# Reshaping a nanobody against an L7Ae-family ribosomal protein

The starting design is a nanobody (VHH) that sits against helices and an adjoining strand of an L7Ae-family ribosomal protein from Heliobacteriaceae. All structures and binding effects here are computed predictions, and experiments might show something different.

Target sequence: MVTDKVHGLLGLARRAGKIAAGDSAVEANLKKQKVFLLLFTEDASAGVVQKYSHWCGDLGIPTVTYGQKEVIGQAIGLSPRTLVAVLDEGFAKAIHKAVHETTAESGQILRR

Starting nanobody: EVQLVESGGGLVQAGGSLRLSCVASGIIIRNGRMAWYRQPPGNERDWVATINGRLILYADSVKGRFTVSRDNAKNTLYLQMNSLEPEDTATYYCWDGSNKIWGQGTLVTVSS

In silico complex, binder last:
Amino acid sequence: MVTDKVHGLLGLARRAGKIAAGDSAVEANLKKQKVFLLLFTEDASAGVVQKYSHWCGDLGIPTVTYGQKEVIGQAIGLSPRTLVAVLDEGFAKAIHKAVHETTAESGQILRR
Amino acid sequence: EVQLVESGGGLVQAGGSLRLSCVASGIIIRNGRMAWYRQPPGNERDWVATINGRLILYADSVKGRFTVSRDNAKNTLYLQMNSLEPEDTATYYCWDGSNKIWGQGTLVTVSS
């Protein structure tokens, strides 16, 4: 079975204590300036995306959209999550690069 | 309504430098995910670089020679291209990830 690189990196970040998932945890860590990347799932509500995209925009925090809530939750050992904050710069860079490579490899509009 | 307009292309000798600009109107590009792509003559559009909040990624072929930056006050994205090679000859396009729109492109020709 081929493991998704993004899910693998999210799992590693969770085990290192560098993940906050869900609205309350993400909000708390944004206020503490501990967030280096914010991931939305593709099935996140428009309201959630708008709220946190604005907040991240004000702080210069990169955002990405990737995956579905059930699979993202499984990757980090939790119930479904539409919102995941990465609390470590190294993991954030690696996860961001993996999202880019995965979407580029799938023939996303950015490449073609 | 929403537009991206590239400029700064032209003819340059190998080893030279150019700075491309992408001026956004109808949207605010502050900290959003944006990218530069290029299309060599007779070839497909290739990814060059992405900026997303504080994170920047470069294609291996341009790493160390090209620099992406953003001026929020001017709502403008830049691509500084140094040590240009004939293989860099292409039409360069600006892309905005939030609205999934392309600029019209600016031609860069690098002569040997």

Residues are numbered sequentially along each chain, not by an antibody scheme. The binder's second complementarity-determining region (CDR2) supplies much of the interface, lying across target Gly60 to Thr63 and the helix bearing Lys93, His96 and His100. CDR1 meets target Gly57 and Asp58, while framework residues Trp47 and Tyr37 rest on target His100 and Leu110, respectively.

Each round modifies the parent sequence, the best design so far. Swaps are carried forward only if they strengthen the modelled interaction.

## Round 1: R54P + L57Y

Binder Arg54 hydrogen-bonds to the backbone of target Leu59 and Gly60, and binder Leu57 lies against target His96, Lys97 and His100. With both swapped, the modelled interaction gets much weaker. No reliable binding pose emerges. Proline may distort CDR2, or tyrosine may fit poorly against the helix.

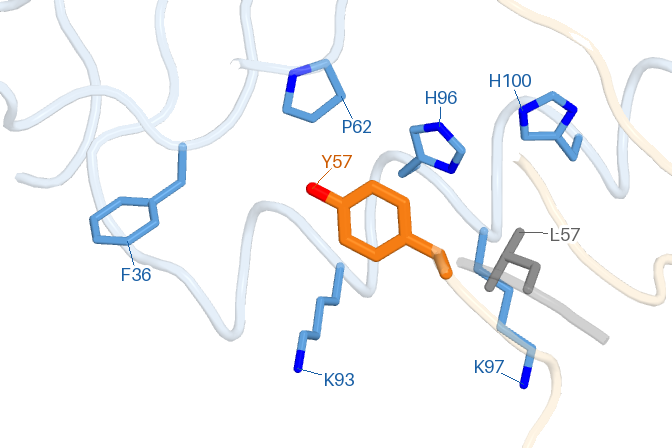
L57Y is shown near target His96, Lys97 and His100, with the old side chain gray, the new one orange and target residues blue. These views use one predicted model apiece and draw its polar contacts as dashes; the text follows the consensus of the predictions, so the two can differ.

## Round 2: N31M + R33Q + N52Y

Binder Asn31 hydrogen-bonds to the backbone of target Gly57, while binder Arg33 has no steady partner. Binder Asn52 packs against target Pro62 and hydrogen-bonds to His96 and the Thr63 backbone. The swaps weaken the modelled interaction sharply, leaving the binder's placement uncertain. Losing two short hydrogen-bonding amides is a plausible cause.

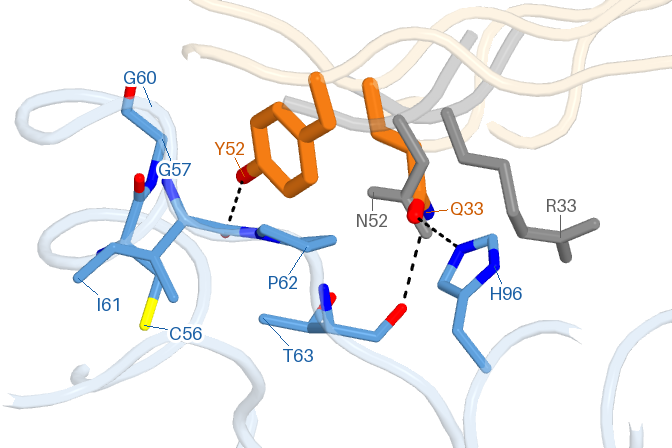
N52Y and R33Q are shown with target Pro62, Thr63 and His96.

## Round 3: G53V + W95A

Binder Gly53 grazes the target's Gly60 to Pro62 loop, and Trp95 in CDR3 just reaches target Leu110. The modelled interaction becomes far weaker, with no dependable pose. Valine may crowd the CDR2 turn, or removing tryptophan may disturb the nanobody's own packing.

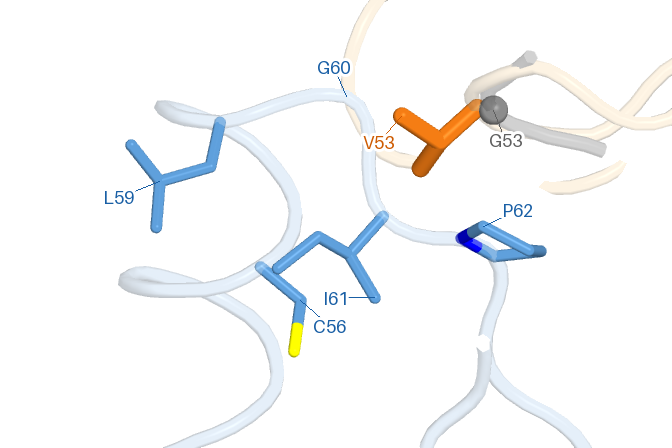
G53V is laid onto the parent's pose beside target Gly60, Ile61 and Pro62.

## Round 4: N52F

This swap changes only binder Asn52, the partner of target Pro62, Thr63 and His96. A much weaker modelled interaction follows, and the binder finds no convincing position. Phenylalanine is bulkier and cannot make the amide's hydrogen bonds, which suggests that this site needs a compact polar group.

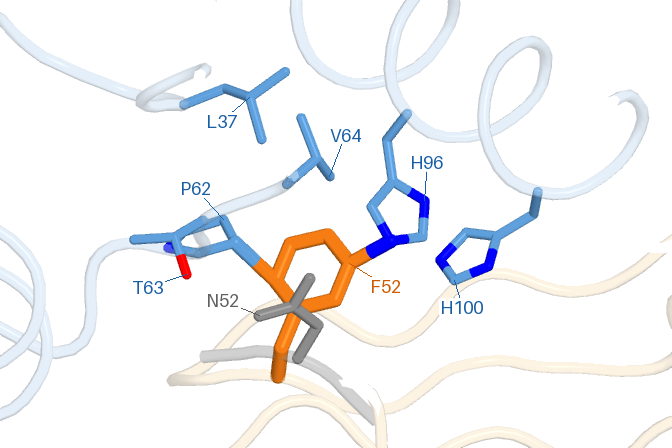
N52F is shown among target Pro62, Thr63, Val64 and His96.

## Round 5: T50V + R54S + L55K

In CDR2, Thr50 brushes target His100, Arg54 bonds to the target backbone at Leu59 and Gly60, and Leu55 nestles among target Pro62, Lys93 and His96. Together the swaps greatly weaken the modelled interaction. The pose is unresolved, but placing lysine in a packed site beside target Lys93 could bring both a desolvation cost and charge repulsion.

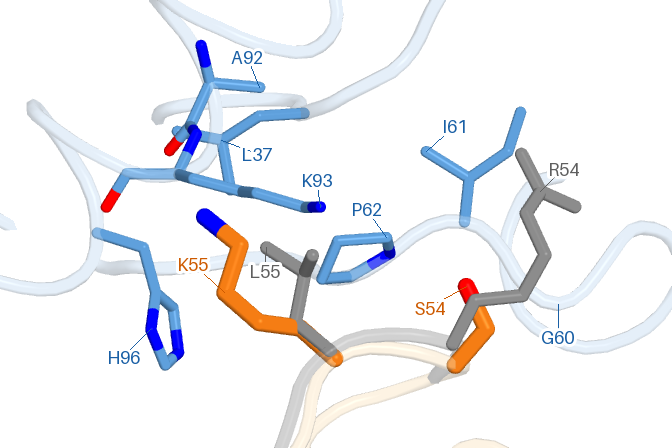
L55K and R54S are laid onto the parent's pose near target Gly60, Pro62 and Lys93.

## Round 6: I29L

Ile29, in the binder's CDR1, makes no steady contact with the target. The modelled interaction gets stronger, and I29L joins the parent sequence. Leu29 has no steady partner either, and binder Tyr37 loses its packing against target Leu110, so these contacts do not explain the gain. An effect on CDR1's shape is possible.

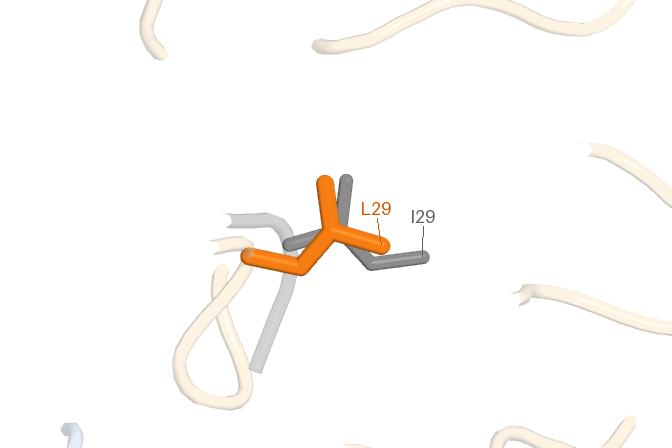
I29L is shown with no target residue close enough to draw.

## Round 7: L57Y

Binder Leu57 now rests on target His96 and His100. Tyrosine makes the modelled interaction far weaker, and no trustworthy pose remains. This swap is therefore damaging even without the proline of round 1, perhaps because its rigid ring and hydroxyl fit the helix surface less well than leucine does.

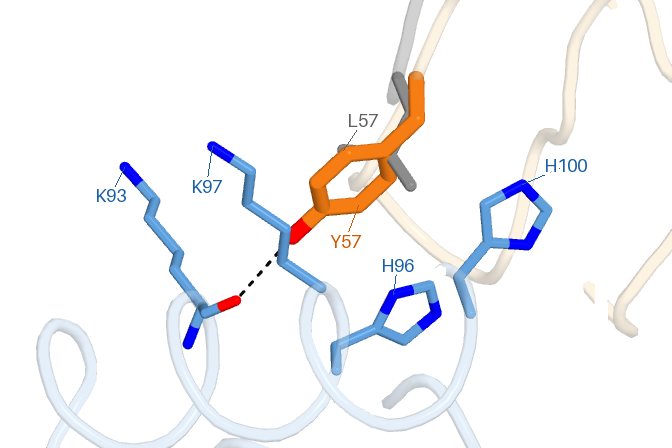
L57Y is shown beside target Lys93, His96, Lys97 and His100.

## Round 8: N31A + G32F + N52G

Binder Asn31 bonds to target Gly57, and binder Asn52 to target Thr63 and His96, while Gly32 in CDR1 has no regular contact. The modelled interaction weakens greatly, without a settled pose. Alanine and glycine cannot form side-chain hydrogen bonds, a likely cost, although the added phenylalanine might also strain CDR1.

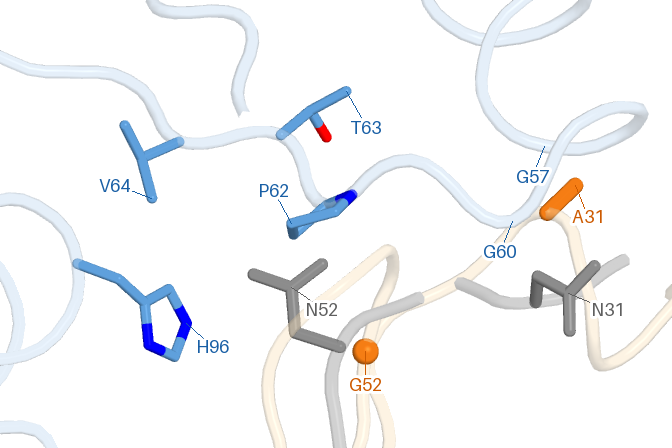
N31A and N52G are laid onto the parent's pose near target Gly57, Thr63 and His96.

## Round 9: N31T + N52S + I101L

The same two asparagines, bonded to target Gly57, Thr63 and His96, change along with CDR3's Ile101, which lacks a steady contact. Again the modelled interaction is much weaker and the placement uncertain. Threonine and serine are polar but shorter than asparagine, so reach and geometry may matter as well as polarity.

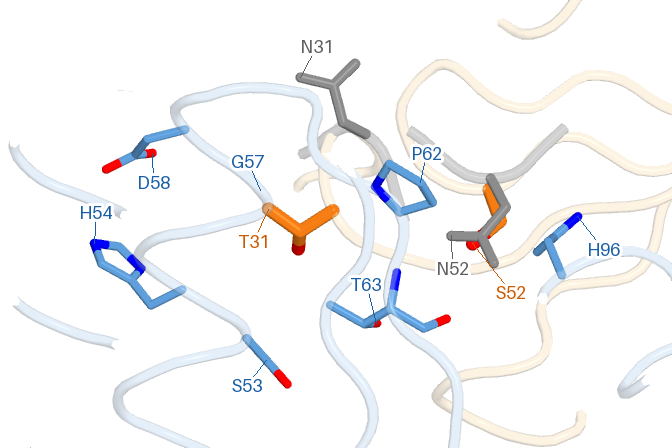
N52S and N31T are laid onto the parent's pose with target Gly57, Pro62, Thr63 and His96.

## Round 10: R33D + L57W

In the current parent, binder Arg33 forms a salt bridge with target Glu105, and binder Leu57 touches target His96 and His100. The modelled interaction gets weaker.

In a shifted pose, Asp33 hydrogen-bonds to target His100, and Trp57 lies on target His96 and Lys97. Binder Tyr37 trades its bond to target Glu105 for contacts with His100, Thr103 and Ala104, while binder Asn31 stops packing against target Gly57 and Gly60. The new contacts apparently fail to repay those lost.

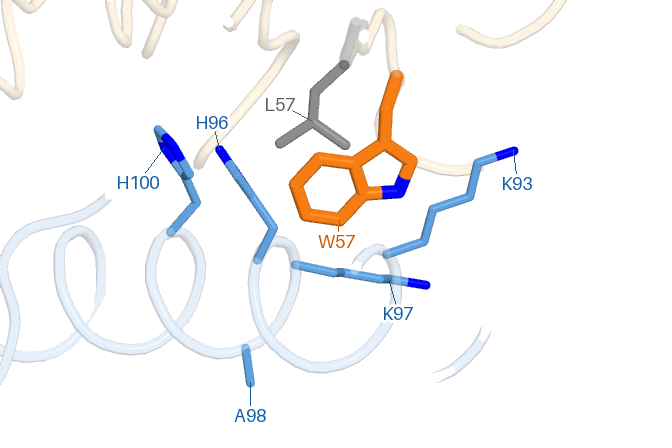
L57W is shown against target His96, Lys97 and His100.

## Round 11: R33Y + T50N + R54Y

Binder Arg33 pairs with target Glu105. In CDR2, Thr50 lightly touches target His100 and Glu105, and Arg54 bonds to target Leu59 and Gly60. This combination strengthens the modelled interaction, and all three swaps enter the parent sequence.

The pose shifts, Tyr33 has no steady contact, and binder Asn31 loses its packing against target Gly57. Asn50, however, hydrogen-bonds to target His100. Tyr54 keeps the backbone bond to target Gly60, packs against Phe36, Pro62 and Glu89, and hydrogen-bonds to the Phe36 backbone. These additions probably outweigh the lost salt bridge, though this round cannot apportion the credit.

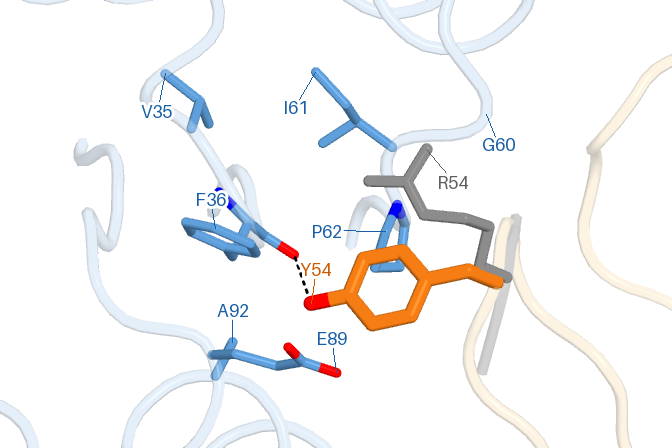
R54Y is shown with target Phe36, Gly60, Pro62 and Glu89.

## Round 12: L55W

Binder Leu55 sits between target Pro62, Lys93 and His96. With tryptophan there, the modelled interaction is far weaker and no clear pose forms. Both residues are hydrophobic, so the likely problem is that the indole ring is too large for the space.

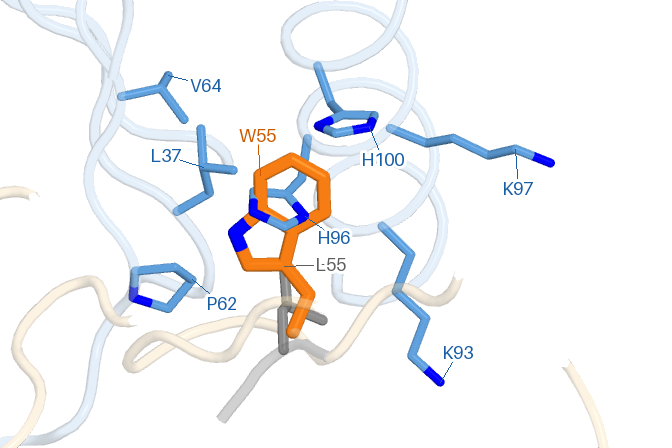
L55W is laid onto the parent's pose among target Pro62, Lys93 and His96.

## Round 13: N31F

Binder Asn31 hydrogen-bonds to the backbone of target Gly57 and leans on Gly60. The swap leaves the modelled interaction much weaker. Phe31 packs against target Gly57, but the hydrogen bond and the Gly60 contact are gone. This exposed backbone seems better served by a polar partner than by a ring.

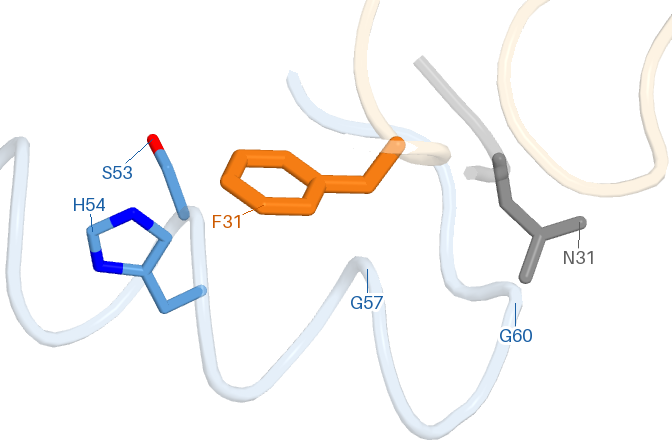
N31F is shown near target His54, Gly57 and Gly60.

## Round 14: G53D

Binder Gly53 skims target Gly60, Ile61 and Pro62. Aspartate weakens the modelled interaction severely. The binder adopts a different pose, in which Asp53 has no steady partner. As with valine in round 3, the turn may lack room for a side chain or need glycine's backbone flexibility.

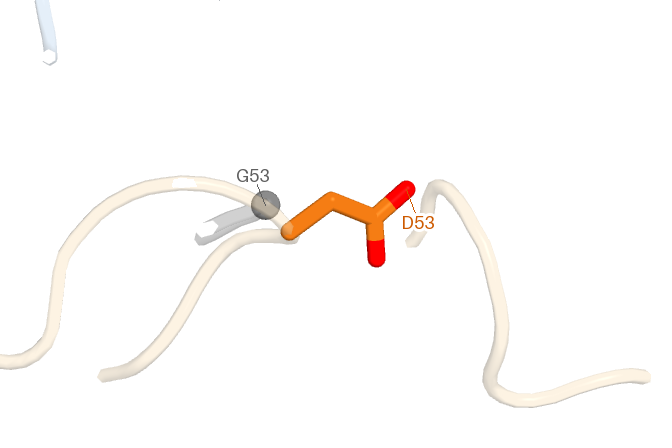
G53D is shown with the old binder laid onto the new pose and no target residue close enough to draw.

## Round 15: Y33L + L55I

Binder Tyr33 has no consistent contact, while binder Leu55 packs among target Pro62, Lys93 and His96. The result is a stronger modelled interaction, and the parent sequence takes both swaps.

Leu33 likewise lacks a steady partner, and Ile55 keeps the same neighbours. Binder Tyr54 gains packing against target Lys93, while binder Leu57 loses a contact it had regained with target Lys97. Isoleucine's branching may seat CDR2 better, but either swap could be responsible.

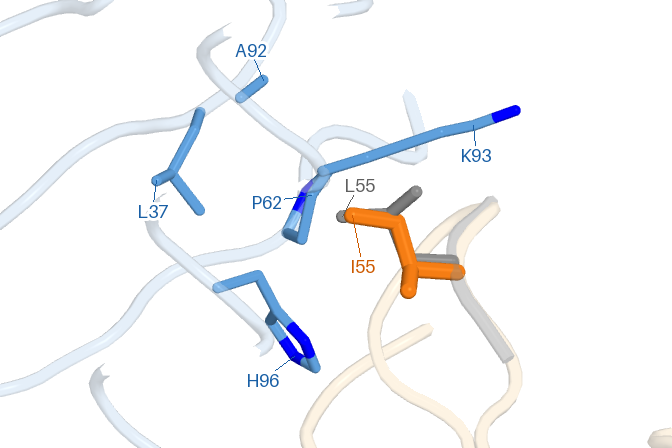
L55I is shown among target Pro62, Ala92, Lys93 and His96.

## Round 16: R30Q + Y54F + L57G

Binder Arg30 rests on target His54 and forms a salt bridge with Asp58. Binder Tyr54 bonds to the backbone of target Phe36, and binder Leu57 covers target His96 and His100. The modelled interaction gets far weaker.

The pose shifts, with Gln30 only grazing target Gln50 and Ser53, and binder Gly57 making no steady contact. Phe54 keeps the ring's packing but loses the Phe36 hydrogen bond. Binder Asn31 gains a hydrogen bond to target Thr63 and loses its packing against Gly60. Each swap removes an interaction, so all may contribute.

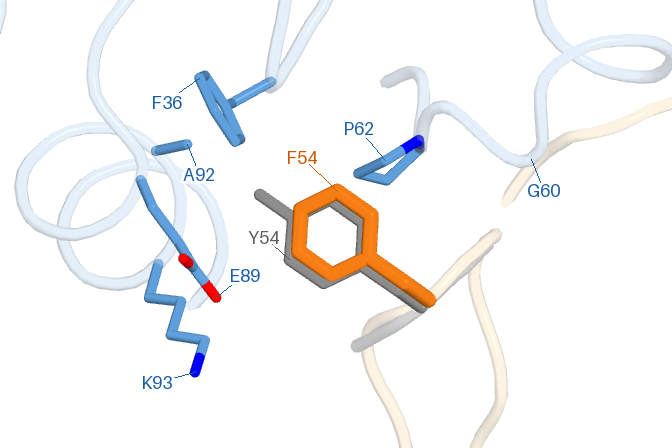
Y54F is shown with target Phe36, Pro62, Glu89 and Lys93.

## Round 17: Y54R

Binder Tyr54 packs against target Phe36, Pro62, Glu89 and Lys93, and bonds to the backbone at Phe36 and Gly60. Restoring the original arginine makes the modelled interaction much weaker. Arg54 bonds to the backbone of target Leu59 and Gly60 but supplies none of the ring's packing. This single swap shows that tyrosine matters in this parent, and suggests that it contributed in round 11.

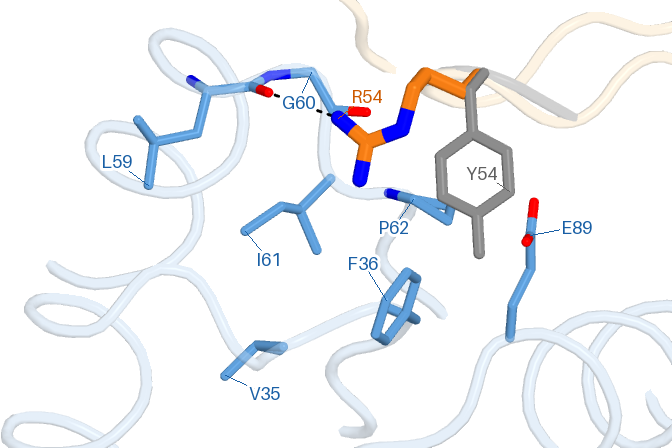
Y54R is shown with target Phe36, Leu59, Gly60, Pro62 and Glu89.

## What this target wants from a binder

The best design comes from round 15 and carries I29L + R33L + T50N + R54Y + L55I. Its modelled interaction is far stronger than that of the starting design.

Final nanobody: EVQLVESGGGLVQAGGSLRLSCVASGIILRNGLMAWYRQPPGNERDWVANINGYIILYADSVKGRFTVSRDNAKNTLYLQMNSLEPEDTATYYCWDGSNKIWGQGTLVTVSS

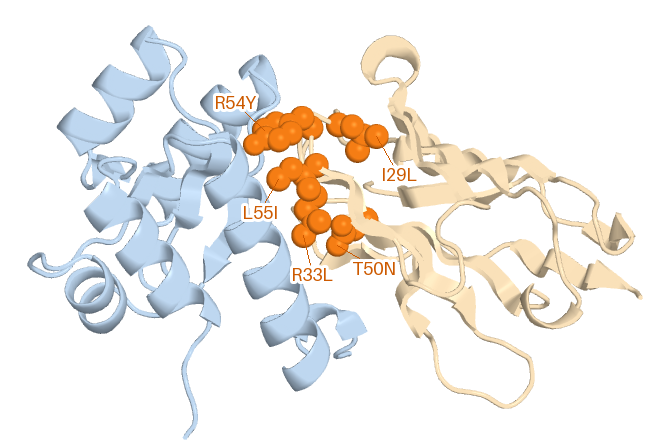
The final complex is shown with the target pale blue, the binder pale orange and the side chains that differ from the start as orange spheres.

The predictions favor an interface centred on CDR2. Binder position 54 suits tyrosine, whose ring covers target Phe36, Pro62, Glu89 and Lys93 while its hydroxyl can reach the backbone. Medium-sized aliphatic side chains suit the helix face, with binder Ile55 beside target Lys93 and His96, and binder Leu57 on target His96 and His100. Framework Trp47 and Tyr37 add packing, though neither is varied here.

Around this core, the predictions favor asparagine at binder positions 31 and 52, bonding to target Gly57 and to target Thr63 and His96, respectively. Binder Asn50 bonds to target His100, and binder Arg30 pairs with target Asp58, but neither is tested alone. The leucines at binder positions 29 and 33 make no steady contact, so any benefit is probably indirect.

The swaps to avoid, by these predictions, are phenylalanine at binder position 31 or 52, arginine at 54, tryptophan at 55 and tyrosine at 57. Binder Gly53 is also best kept, since even a residue that scarcely meets the target may be needed to hold its neighbours in place.